A three-helix minibinder on Immunity protein 21, one candidate at a time

One leucine gives this site its character. It sits in a surface loop of Immunity protein 21, a greasy side chain with glycine and arginine just after it and a pair of aspartates a little further on. Oily and acidic surface lie side by side here, and a binder has to cope with both. The target, Immunity protein 21 of a polymorphic toxin system, has this sequence: MAELVRKQHIDADVGYNTFGLQESDDADLPVPFPDDFDYDTFLSTHPGRLDITSGGHTHTAAVTVEVWDGPPPEQDPASWDEQAEADFESTSGQVAVWSMSLGRADDVITLADSGGTWQVRVSCAGRAEAAALSGGEGTGTGVERYLVQFWPAGS

The leucine is Leu102, and the aspartates after it are Asp106 and Asp107. Two more acids, Asp11 and Asp13, lie on a neighboring strand. Further across the site is an aromatic patch that includes Tyr16, Phe33, Phe37 and Tyr39.

The binder is a 73-residue protein with three helices: DLLKRLLKFFKYIRKKRKEYEKENKDDENYVEVHVKIFVDAVKKFDIPFDEDELELFRRKLEKRQERRKERRQ

Folding the sequences together gives this model.
């Protein structure tokens, strides 16, 4: 029976329909947007990095990050517009949000006190609503919502 | 071909910001310099540009600067 270890609420600044999650010890990691990036893919993975495609061009999404000690309960697919799973490698256990236009955010996402291999599930709702509000007078602040769940690989 | 220009655009901005912030962590010109880097990159790589999004970008930089100042107090 898996247990929730940690929960954090953060904002992700979205620019050009994307934001990323990247290992905080990034001296040897490539910059965001490797040459094979694809806007048609909801979740793209690279060593130490996740790239996420948003429904809105420029806005602030609400992100809930959960760390579990094993596979969390399945999310109801009817509750989410998009959902994907992937592997994620972290060398430090610390992760940052990246905006393509603003760069690395100051907030720190903590997975563990050291490196490890993780499974991640990203779920997103509010994509059409964020798309309708982005680029106008209103911002879509908190309209697009993400649940990002990490757990140790092989659990 | 827009995707290739966007990739170069983002790599350019990241490089210029990293160089600036490494040398000028508490600069009062933070917002102005980062807006200039963004606008220069838009021109350099011929990127589609929306003035409303630029204003939102500027506000986000101002908020980030204020949060950093508050943390140091």
């Amino acid at each position: 029976m898996a247990e929730l270890v940690r929960k954090q609420h953060i904002d992700a600044d979205v620019g050009y329909n994307t934001f990323g999650l990247q290992e905080s010890d990034d001296a040897d990691l490539p910059v965001p947007f490797p040459d094979d990036f694809d806007y048609d893919t909801f979740l793209s993975t690279h060593p130490g990095r996740l790239d996420i495609t948003s429904g809105g061009h420029t806005h602030t999404a609400a992100v809930t990050v959960e760390v579990w000690d094993g596979p969390p309960p399945e999310q109801d697919p009817a509750s989410w517009d998009e959902q994907a799973e992937a592997d994620f490698e972290s060398t430090s256990g610390q992760v940052a949000v990246w905006s393509m236009s603003l760069g690395r955010a100051d907030d720190v996402i903590t997975l563990a006190d050291s490196g490890g291999t993780w499974q991640v599930r990203v779920s997103c709702a509010g994509r059409a609503e964020a798309a309708a509000l982005s680029g106008g007078e209103g911002t879509g602040t908190g309209v697009e919502r993400y649940l990002v769940q990490f757990w140790p690989a092989g659990s | 071909d827009l995707l290739k220009r966007l990739l170069k655009f983002f790599k350019y901005i990241r490089k210029k910001r990293k160089e600036y912030e490494k040398e000028n962590k508490d600069d009062e010109n933070y917002v102005e310099v980062h807006v200039k880097i963004f606008v220069d990159a838009v021109k350099k790589f011929d990127i589609p540009f929306d003035e409303d999004e630029l204003e939102l970008f500027r506000r986000k930089l101002e908020k980030r600067q204020e949060r950093r100042k508050e943390r140091r107090q």

In the starting model, helix 1 laid Leu3, Leu6, Leu7, Phe9 and Phe10 over the aromatic patch, while helix 3 ran past Leu102 and the acids with a row of lysines and arginines. Structures and outcomes alike are computed, not measured: each verdict on binding reflects how a structure prediction model scored that variant's interface. Each candidate below is compared with the parent, meaning the best design up to that point.

The first candidate carried two swaps, Arg17 to Gln on helix 1 and Arg68 to Val on helix 3. In the parent, Arg17 lay against the target's Leu102 and its side chain hydrogen-bonded to the backbone of Ser101, while Arg68 formed a salt bridge with Asp106. What the pair was predicted to do to binding was weaken it, by a large margin, so the parent stayed. The model no longer settled on a reliable docked arrangement, so there were no new contacts to read. Both swaps removed a positive charge near an acidic surface, which probably hurt, but their shares can't be separated.

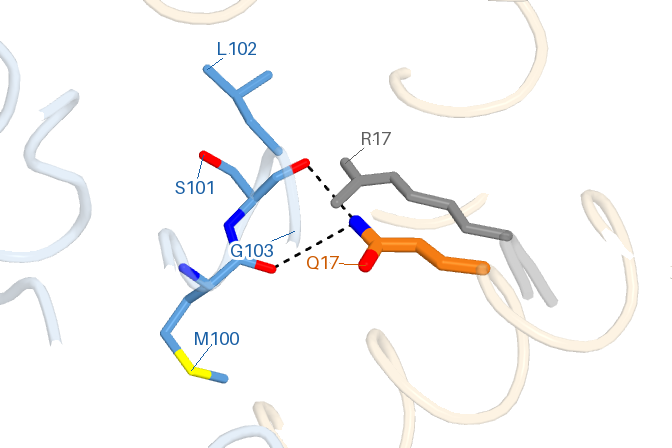
Arg17 to Gln in close-up, old side chain gray and new one orange, with target residues Met100, Ser101, Leu102 and Gly103 in blue. Throughout, dashed lines are the polar contacts of just the one model drawn; the text goes by what most predictions agree on, which may be fewer bonds.

Next came Leu61 to Tyr, in the middle of helix 3, where the leucine rested on the target's Leu102. By the model's prediction, the Leu61 to Tyr variant would show weaker binding than the parent, which was kept. Again the predicted complex was too uncertain to give contacts for the new residue. A tyrosine is larger and more polar than leucine, and the likeliest guess is that the bulky ring was hard to place against Leu102.

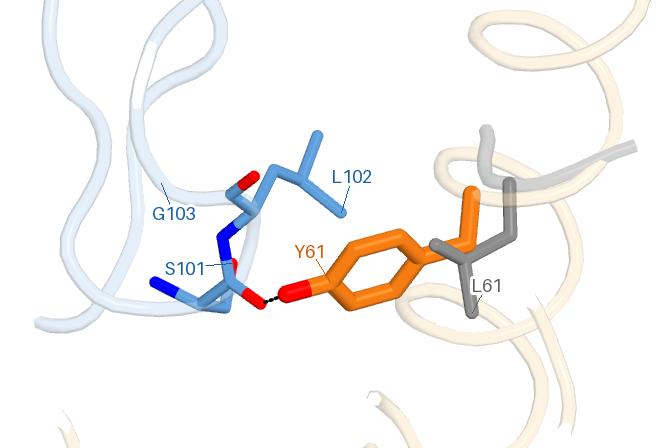
Leu61 to Tyr, with target residues Ser101, Leu102 and Gly103.

One turn along helix 3, the next candidate changed Arg64 to Tyr. The arginine had lain along Leu102 while its side chain hydrogen-bonded to that residue's backbone. The model's entry for Arg64 to Tyr listed its predicted effect on binding as unfavorable, and strongly so. The parent was retained. No dependable pose emerged for the tyrosine. Its ring could in principle cover a leucine, but it carries no positive charge, and that loss beside so many acids is the plausible cause.

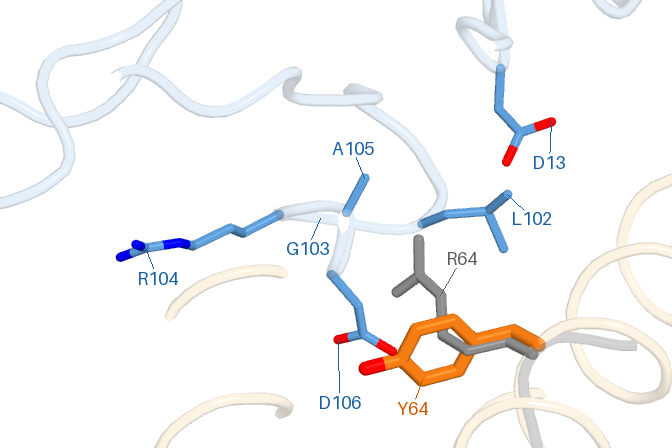
Arg64 to Tyr, the variant laid onto the earlier design's pose, with target residues Asp13, Leu102, Gly103, Arg104, Ala105 and Asp106.

Three swaps arrived together in the following candidate: Ile13 to Asp on helix 1, and Leu61 to Phe and Arg64 to Val on helix 3. In the parent, Ile13 only grazed Ser101, Leu61 sat on Leu102, and Arg64 lay on Leu102 while its side chain hydrogen-bonded to that residue's backbone. The model's annotation for the binder was that the trio made it bind the target far worse, as a prediction, and the parent went forward unchanged. None of the three new residues could be placed with confidence. Adding an acid and removing a base both run against an acidic surface, though the trio doesn't show which swap did the damage.

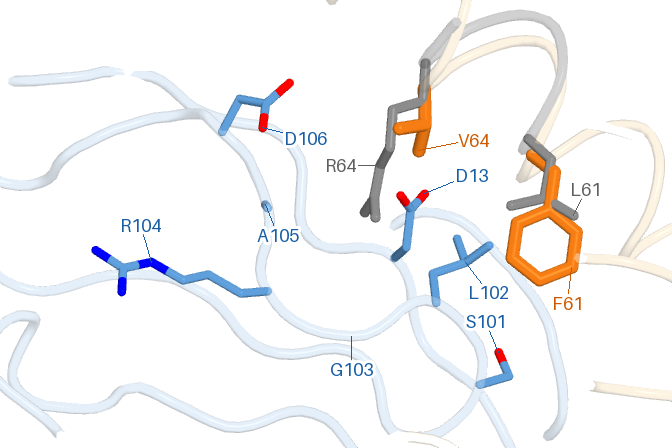
Arg64 to Val and Leu61 to Phe, the variant laid onto the earlier design's pose, with target residues Asp13, Ser101, Leu102, Gly103, Arg104, Ala105 and Asp106.

Glu53 to Asp was a smaller change, near the start of helix 3. The glutamate had hydrogen-bonded to the target's His57. The predicted affinity of the Glu53 to Asp variant, set against the parent, came out about even, and the parent stayed. The shorter aspartate made only slight contact with His57, Thr58 and Gly135. Elsewhere, the backbone of Pro48 now hydrogen-bonded to Tyr16 and Arg67 formed a salt bridge with Asp107. Those gains may have offset the weaker grip on His57.

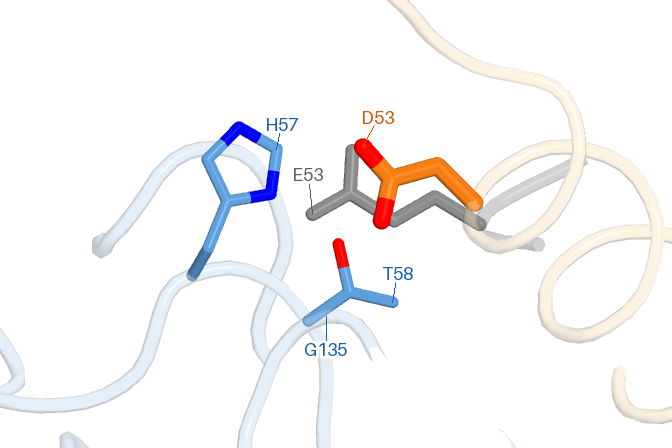
Glu53 to Asp, with target residues His57, Thr58 and Gly135.

The next candidate paired Phe9 to Met, on helix 1, with Glu70 to Lys, near the end of helix 3. Phe9 had pressed on Tyr16; Glu70 had no steady contact with the target. With both swaps introduced, the binder was predicted to become neither a tighter nor a weaker one, and the parent was kept. Met9 still covered Tyr16, and Lys70 still touched nothing steadily. Methionine is also large and greasy, which may be why it could stand in for the phenylalanine.

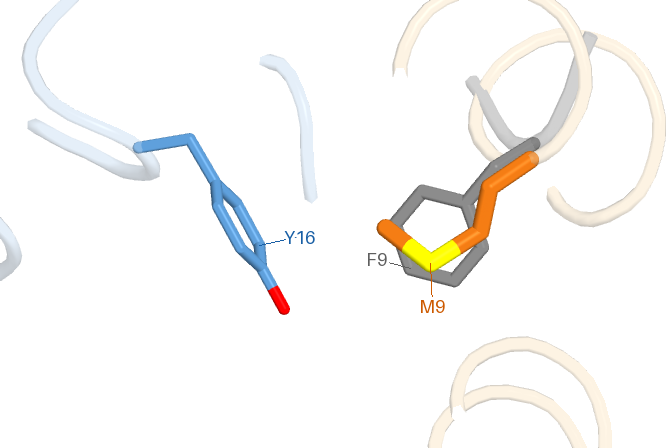
Phe9 to Met, with target residue Tyr16.

Leu56 to Val trimmed a helix 3 side chain that had rested on the target's Thr58. What Leu56 to Val was predicted to do to binding was leave it about as it was, so the parent was not replaced. The valine made only a light touch on Thr58. Both side chains are hydrophobic and differ little in size, so a small effect is unsurprising.

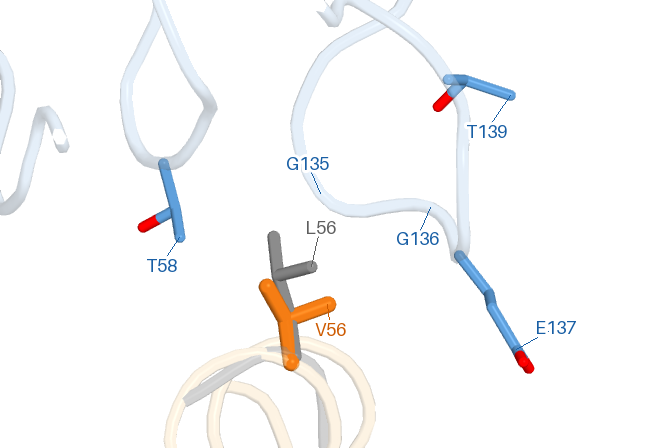
Leu56 to Val, with target residues Thr58, Gly135, Gly136, Glu137 and Thr139.

Another pair followed: Phe49 to Tyr, in the loop before helix 3, and Lys60 to Gln, on helix 3. Phe49 had no steady contact. Lys60 was busier, lying against Asp13 and Leu102, forming a salt bridge with Asp13 and hydrogen-bonding through its side chain to the backbone of His59. The double variant was predicted to show much stronger binding than the parent, and it became the new parent. Tyr49 just reached Tyr16. Gln60 gave up the salt bridge but kept its place on Asp13 and Leu102, and its side chain now hydrogen-bonded to the backbones of Val14 and His59. Nearby, Lys63 took up a salt bridge with Asp13, which may have made up for the lost charge. The two swaps were not tested apart.

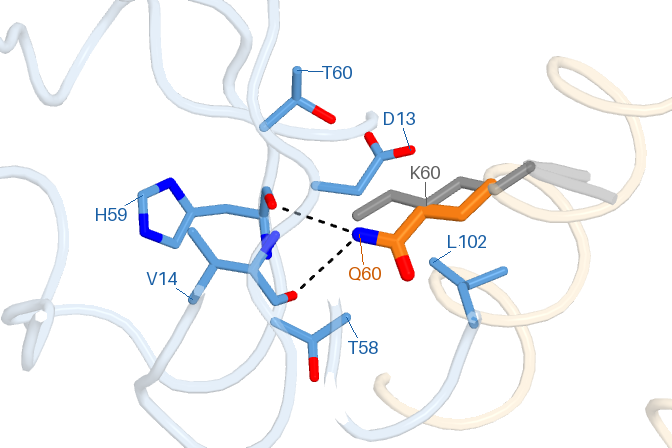
Lys60 to Gln, with target residues Asp13, Val14, Thr58, His59, Thr60 and Leu102.

On this new parent, three swaps were combined: Leu6 to Thr on helix 1, Pro48 to Val in the loop, and Phe57 to Tyr on helix 3. Leu6 had covered Tyr16, Pro48 had brushed the same tyrosine, and Phe57 had lain across Ser101 and Leu102. The entry for this trio listed its predicted effect on binding as unfavorable, to a large degree, and the parent held its place. The model gave no trustworthy pose for the new residues. Two of the swaps put a hydroxyl on a greasy contact, a reasonable suspect, but the blame can't be divided.

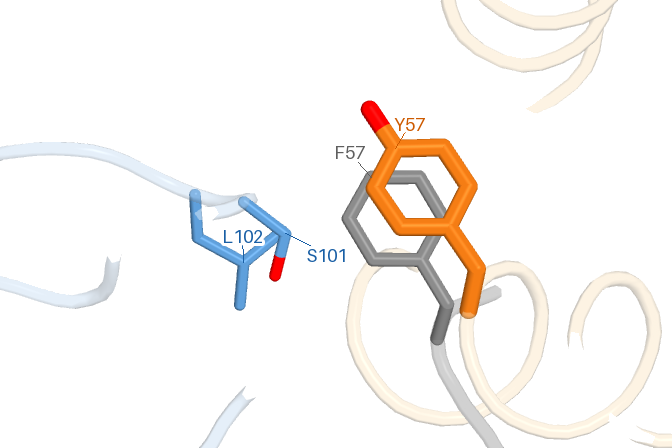
Phe57 to Tyr, with target residues Ser101 and Leu102.

The next candidate joined Leu3 to Gly, near the start of helix 1, with Gln60 to Arg. Leu3 had rested on Phe37 and Tyr39, and Gln60 had the contacts just described. The annotation for the binder was that the pair was predicted to make it bind the target no differently, give or take a little, and the parent stayed. Gly3 barely met the two aromatics. Arg60 kept the glutamine's contacts and added a salt bridge with Asp13, but Lys63 lost its own bridge to that same aspartate. One charge seems to have replaced another there, which would fit an even result.

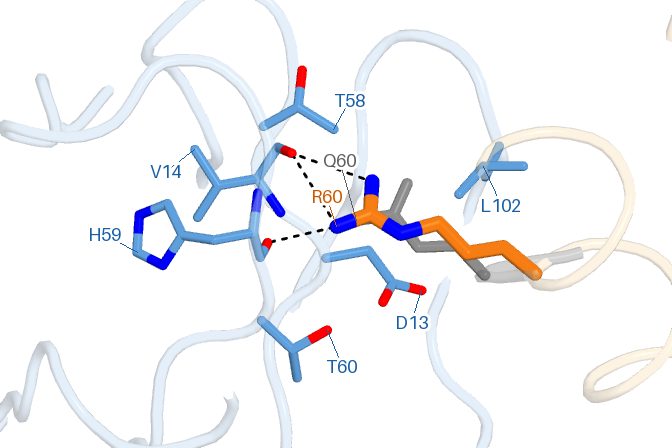
Gln60 to Arg, with target residues Asp13, Val14, Thr58, His59, Thr60 and Leu102.

Leu61 to Phe was then tried alone, with the leucine still seated on Leu102. The predicted affinity of the Leu61 to Phe variant, set against the parent, came out far behind, so the parent was kept. This time the new residue could be seen, and it did touch Leu102. Around it, though, Arg64 lost its hydrogen bond to the backbone of Gly103, and Leu56 lost its contact with Thr139. The larger ring probably disturbed its neighbors.

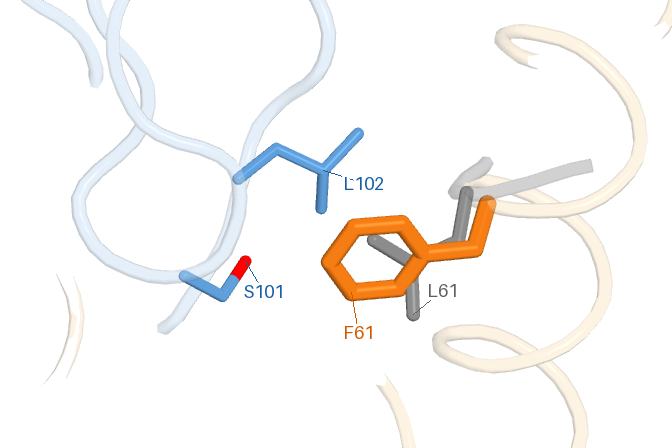
Leu61 to Phe, with target residues Ser101 and Leu102.

Arg64 to Asp reversed the charge at a crowded spot. In this parent, Arg64 formed a salt bridge with Asp13, lay on Leu102 and Ala105, and hydrogen-bonded through its side chain to the backbones of Leu102, Gly103 and Arg104. Once Arg64 to Asp was introduced, the binder was predicted to become a weaker one, and the parent remained. Asp64 hardly reached Leu102. Arg67 swung its salt bridge to Asp13, but Lys63 lost its bridge there. A short acid facing acids is a likely explanation.

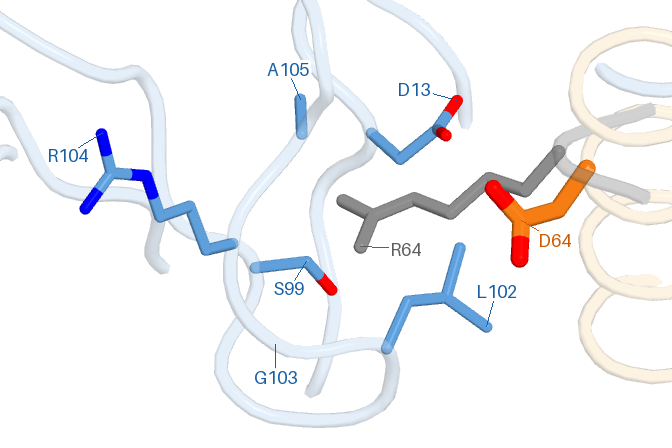
Arg64 to Asp, with target residues Asp13, Ser99, Leu102, Gly103, Arg104 and Ala105.

Arg14 to Gln on helix 1 and Gln60 to Glu on helix 3 made up the next candidate. Arg14 had only light contact with Val31, Pro32 and Phe33, while Gln60 lay on Asp13 and Leu102 and held the backbones of Val14 and His59. What the pair was predicted to do to binding was weaken it severely, and the parent was unchanged. Gln14 lay on Phe33. Glu60 still touched Asp13 and Leu102, but without those backbone hydrogen bonds and with its negative charge close to Asp13's. That repulsion is a probable contributor, though Arg14 changed too.

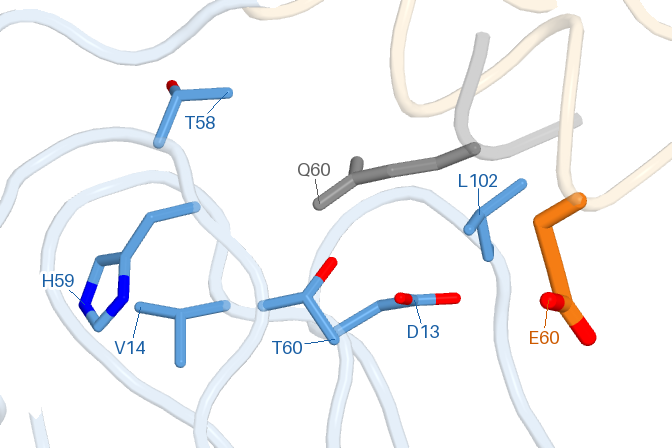
Gln60 to Glu, with target residues Asp13, Val14, Thr58, His59, Thr60 and Leu102.

In the loop before helix 3, Ile47 to Val took one carbon off a side chain that rested on Tyr16. The Ile47 to Val variant was predicted to show stronger binding than the parent, and it was carried forward. Val47 kept the contact with Tyr16. Phe10 gained one with Phe37, while Leu56 lost Thr139. These shifts are too small to explain the gain.

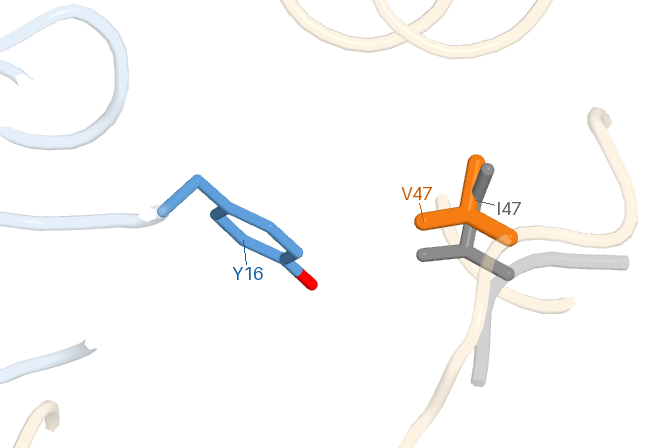
Ile47 to Val, with target residue Tyr16.

Three basic residues changed at once in the next candidate: Lys18 to His on helix 1, and Lys63 to Tyr and Arg67 to Ala on helix 3. They had formed salt bridges with Asp26, Asp13 and Asp107 respectively, and Lys63 also hydrogen-bonded to Thr60. The entry for this trio listed its predicted effect on binding as null, or close to it, and the parent stayed. His18 and Ala67 had no steady contact, while Tyr63 settled on Gly138 and Thr139. Elsewhere, the side chains of Arg17 and Arg59 picked up hydrogen bonds to the target's backbone, which may have balanced the lost bridges.

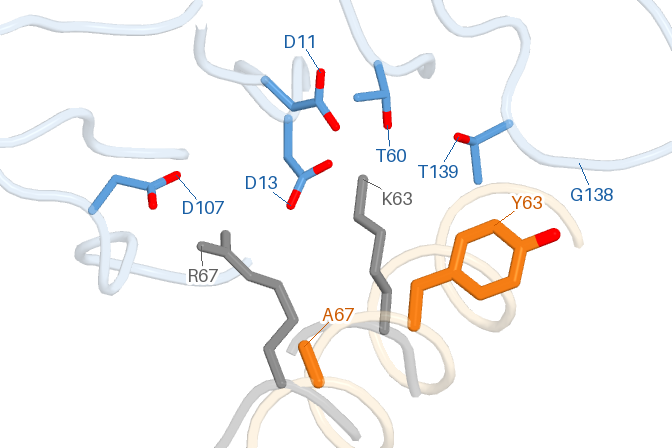
Lys63 to Tyr and Arg67 to Ala, with target residues Asp11, Asp13, Thr60, Asp107, Gly138 and Thr139.

Helix 3 then took three swaps together: Asp52 to Asn, Leu56 to Val and Leu61 to Ala. Asp52 had rested on Gly136, Leu56 on Thr58 and Leu61 on Leu102. The annotation for the binder was that the trio was predicted to make it bind the target better, and this became the parent. Asn52 skimmed Gly135 and Gly136, Val56 stayed on Thr58, and Ala61 barely met Leu102. His34, on helix 2, now covered Leu102, and Arg67 formed a salt bridge with Asp106 as Arg68 lost its own. Leu56 to Val had been about neutral alone on the starting design, but the other two were never isolated, so the source of the gain is open.

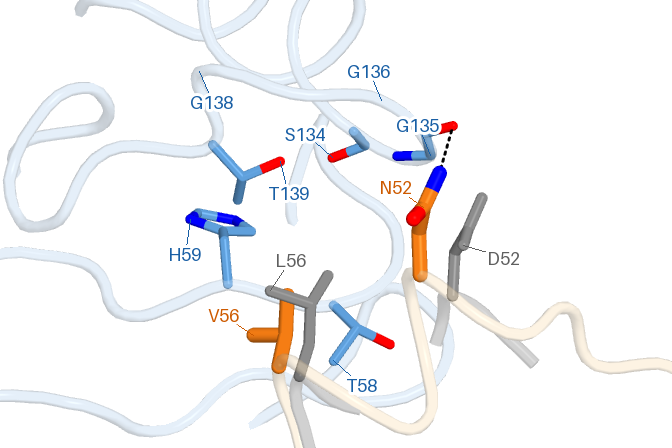
Leu56 to Val and Asp52 to Asn, with target residues Thr58, His59, Ser134, Gly135, Gly136, Gly138 and Thr139.

Arg14 to Leu was tried on that parent, where the arginine formed a salt bridge with Asp26 and lay on Phe33. The predicted affinity of the Arg14 to Leu variant, set against the parent, came out behind, and the swap was not kept. Leu14 found greasy company in Pro32 and Trp98, but the bridge to Asp26 was gone, and Lys18 lost its bridge to the same residue. Losing positive charge beside an acid is the likely cost.

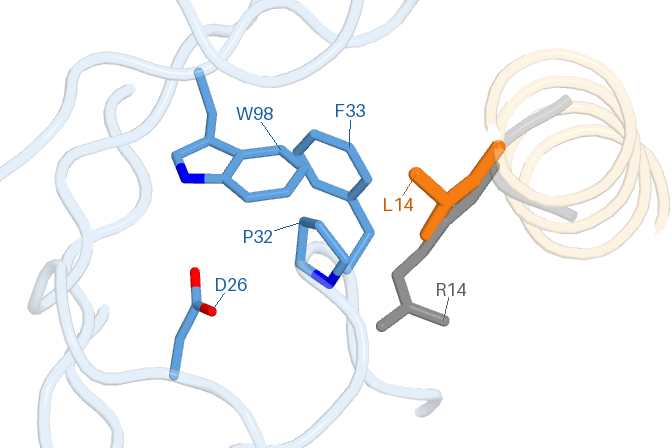
Arg14 to Leu, with target residues Asp26, Pro32, Phe33 and Trp98.

That leaves the parent of the last candidate as the best design overall. It differs from the start by Ile47 to Val, Phe49 to Tyr, Asp52 to Asn, Leu56 to Val, Lys60 to Gln and Leu61 to Ala, and is predicted to bind far better than the starting design: DLLKRLLKFFKYIRKKRKEYEKENKDDENYVEVHVKIFVDAVKKFDVPYDENELEVFRRQAEKRQERRKERRQ

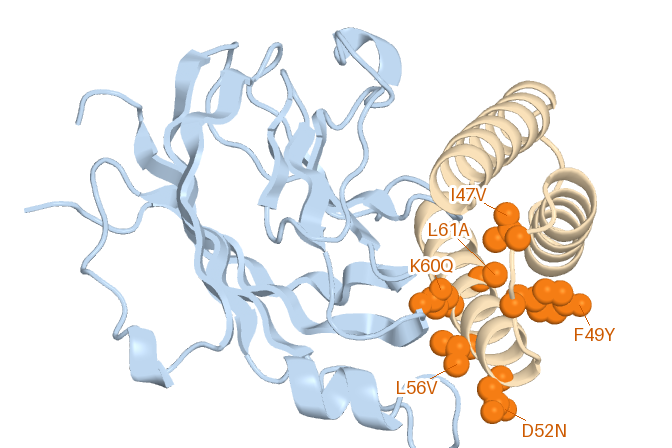
The whole final complex, target pale blue and binder pale orange, with the side chains that differ from the start shown as orange spheres.

What does this target want from a binder? The predictions favor a greasy face on helix 1, with Leu3, Leu6, Leu7, Phe9 and Phe10 covering the aromatic patch around Tyr16, Phe33, Phe37 and Tyr39. Some slack is likely there, since methionine at position 9 and glycine at position 3 each appeared in a candidate that came out about even. In the loop, a valine at position 47 is favored over isoleucine against Tyr16.

Around Leu102, they favor a long, positively charged side chain at position 64, which can reach both Asp13 and the loop's backbone. Tyrosine and aspartate each lost ground there alone, and valine did so in company. Position 61 looks best kept free of aromatic rings: phenylalanine and tyrosine were both predicted to weaken binding, while alanine was part of a trio predicted to improve it. Position 60 seems to suit a polar side chain that can hydrogen-bond to the target's backbone. Glutamine arrived there with a large predicted gain and arginine with little change, while glutamate came with a large predicted loss, each alongside another swap.

Positive charge suits the acidic edges, and Arg14 beside Asp26 is the clearest single case. Not every bridge appears essential, since Lys18, Lys63 and Arg67 were replaced together at little predicted cost. The things to avoid, on this evidence, are acids facing Asp13, bulky rings at position 61, and the loss of the arginine at position 64.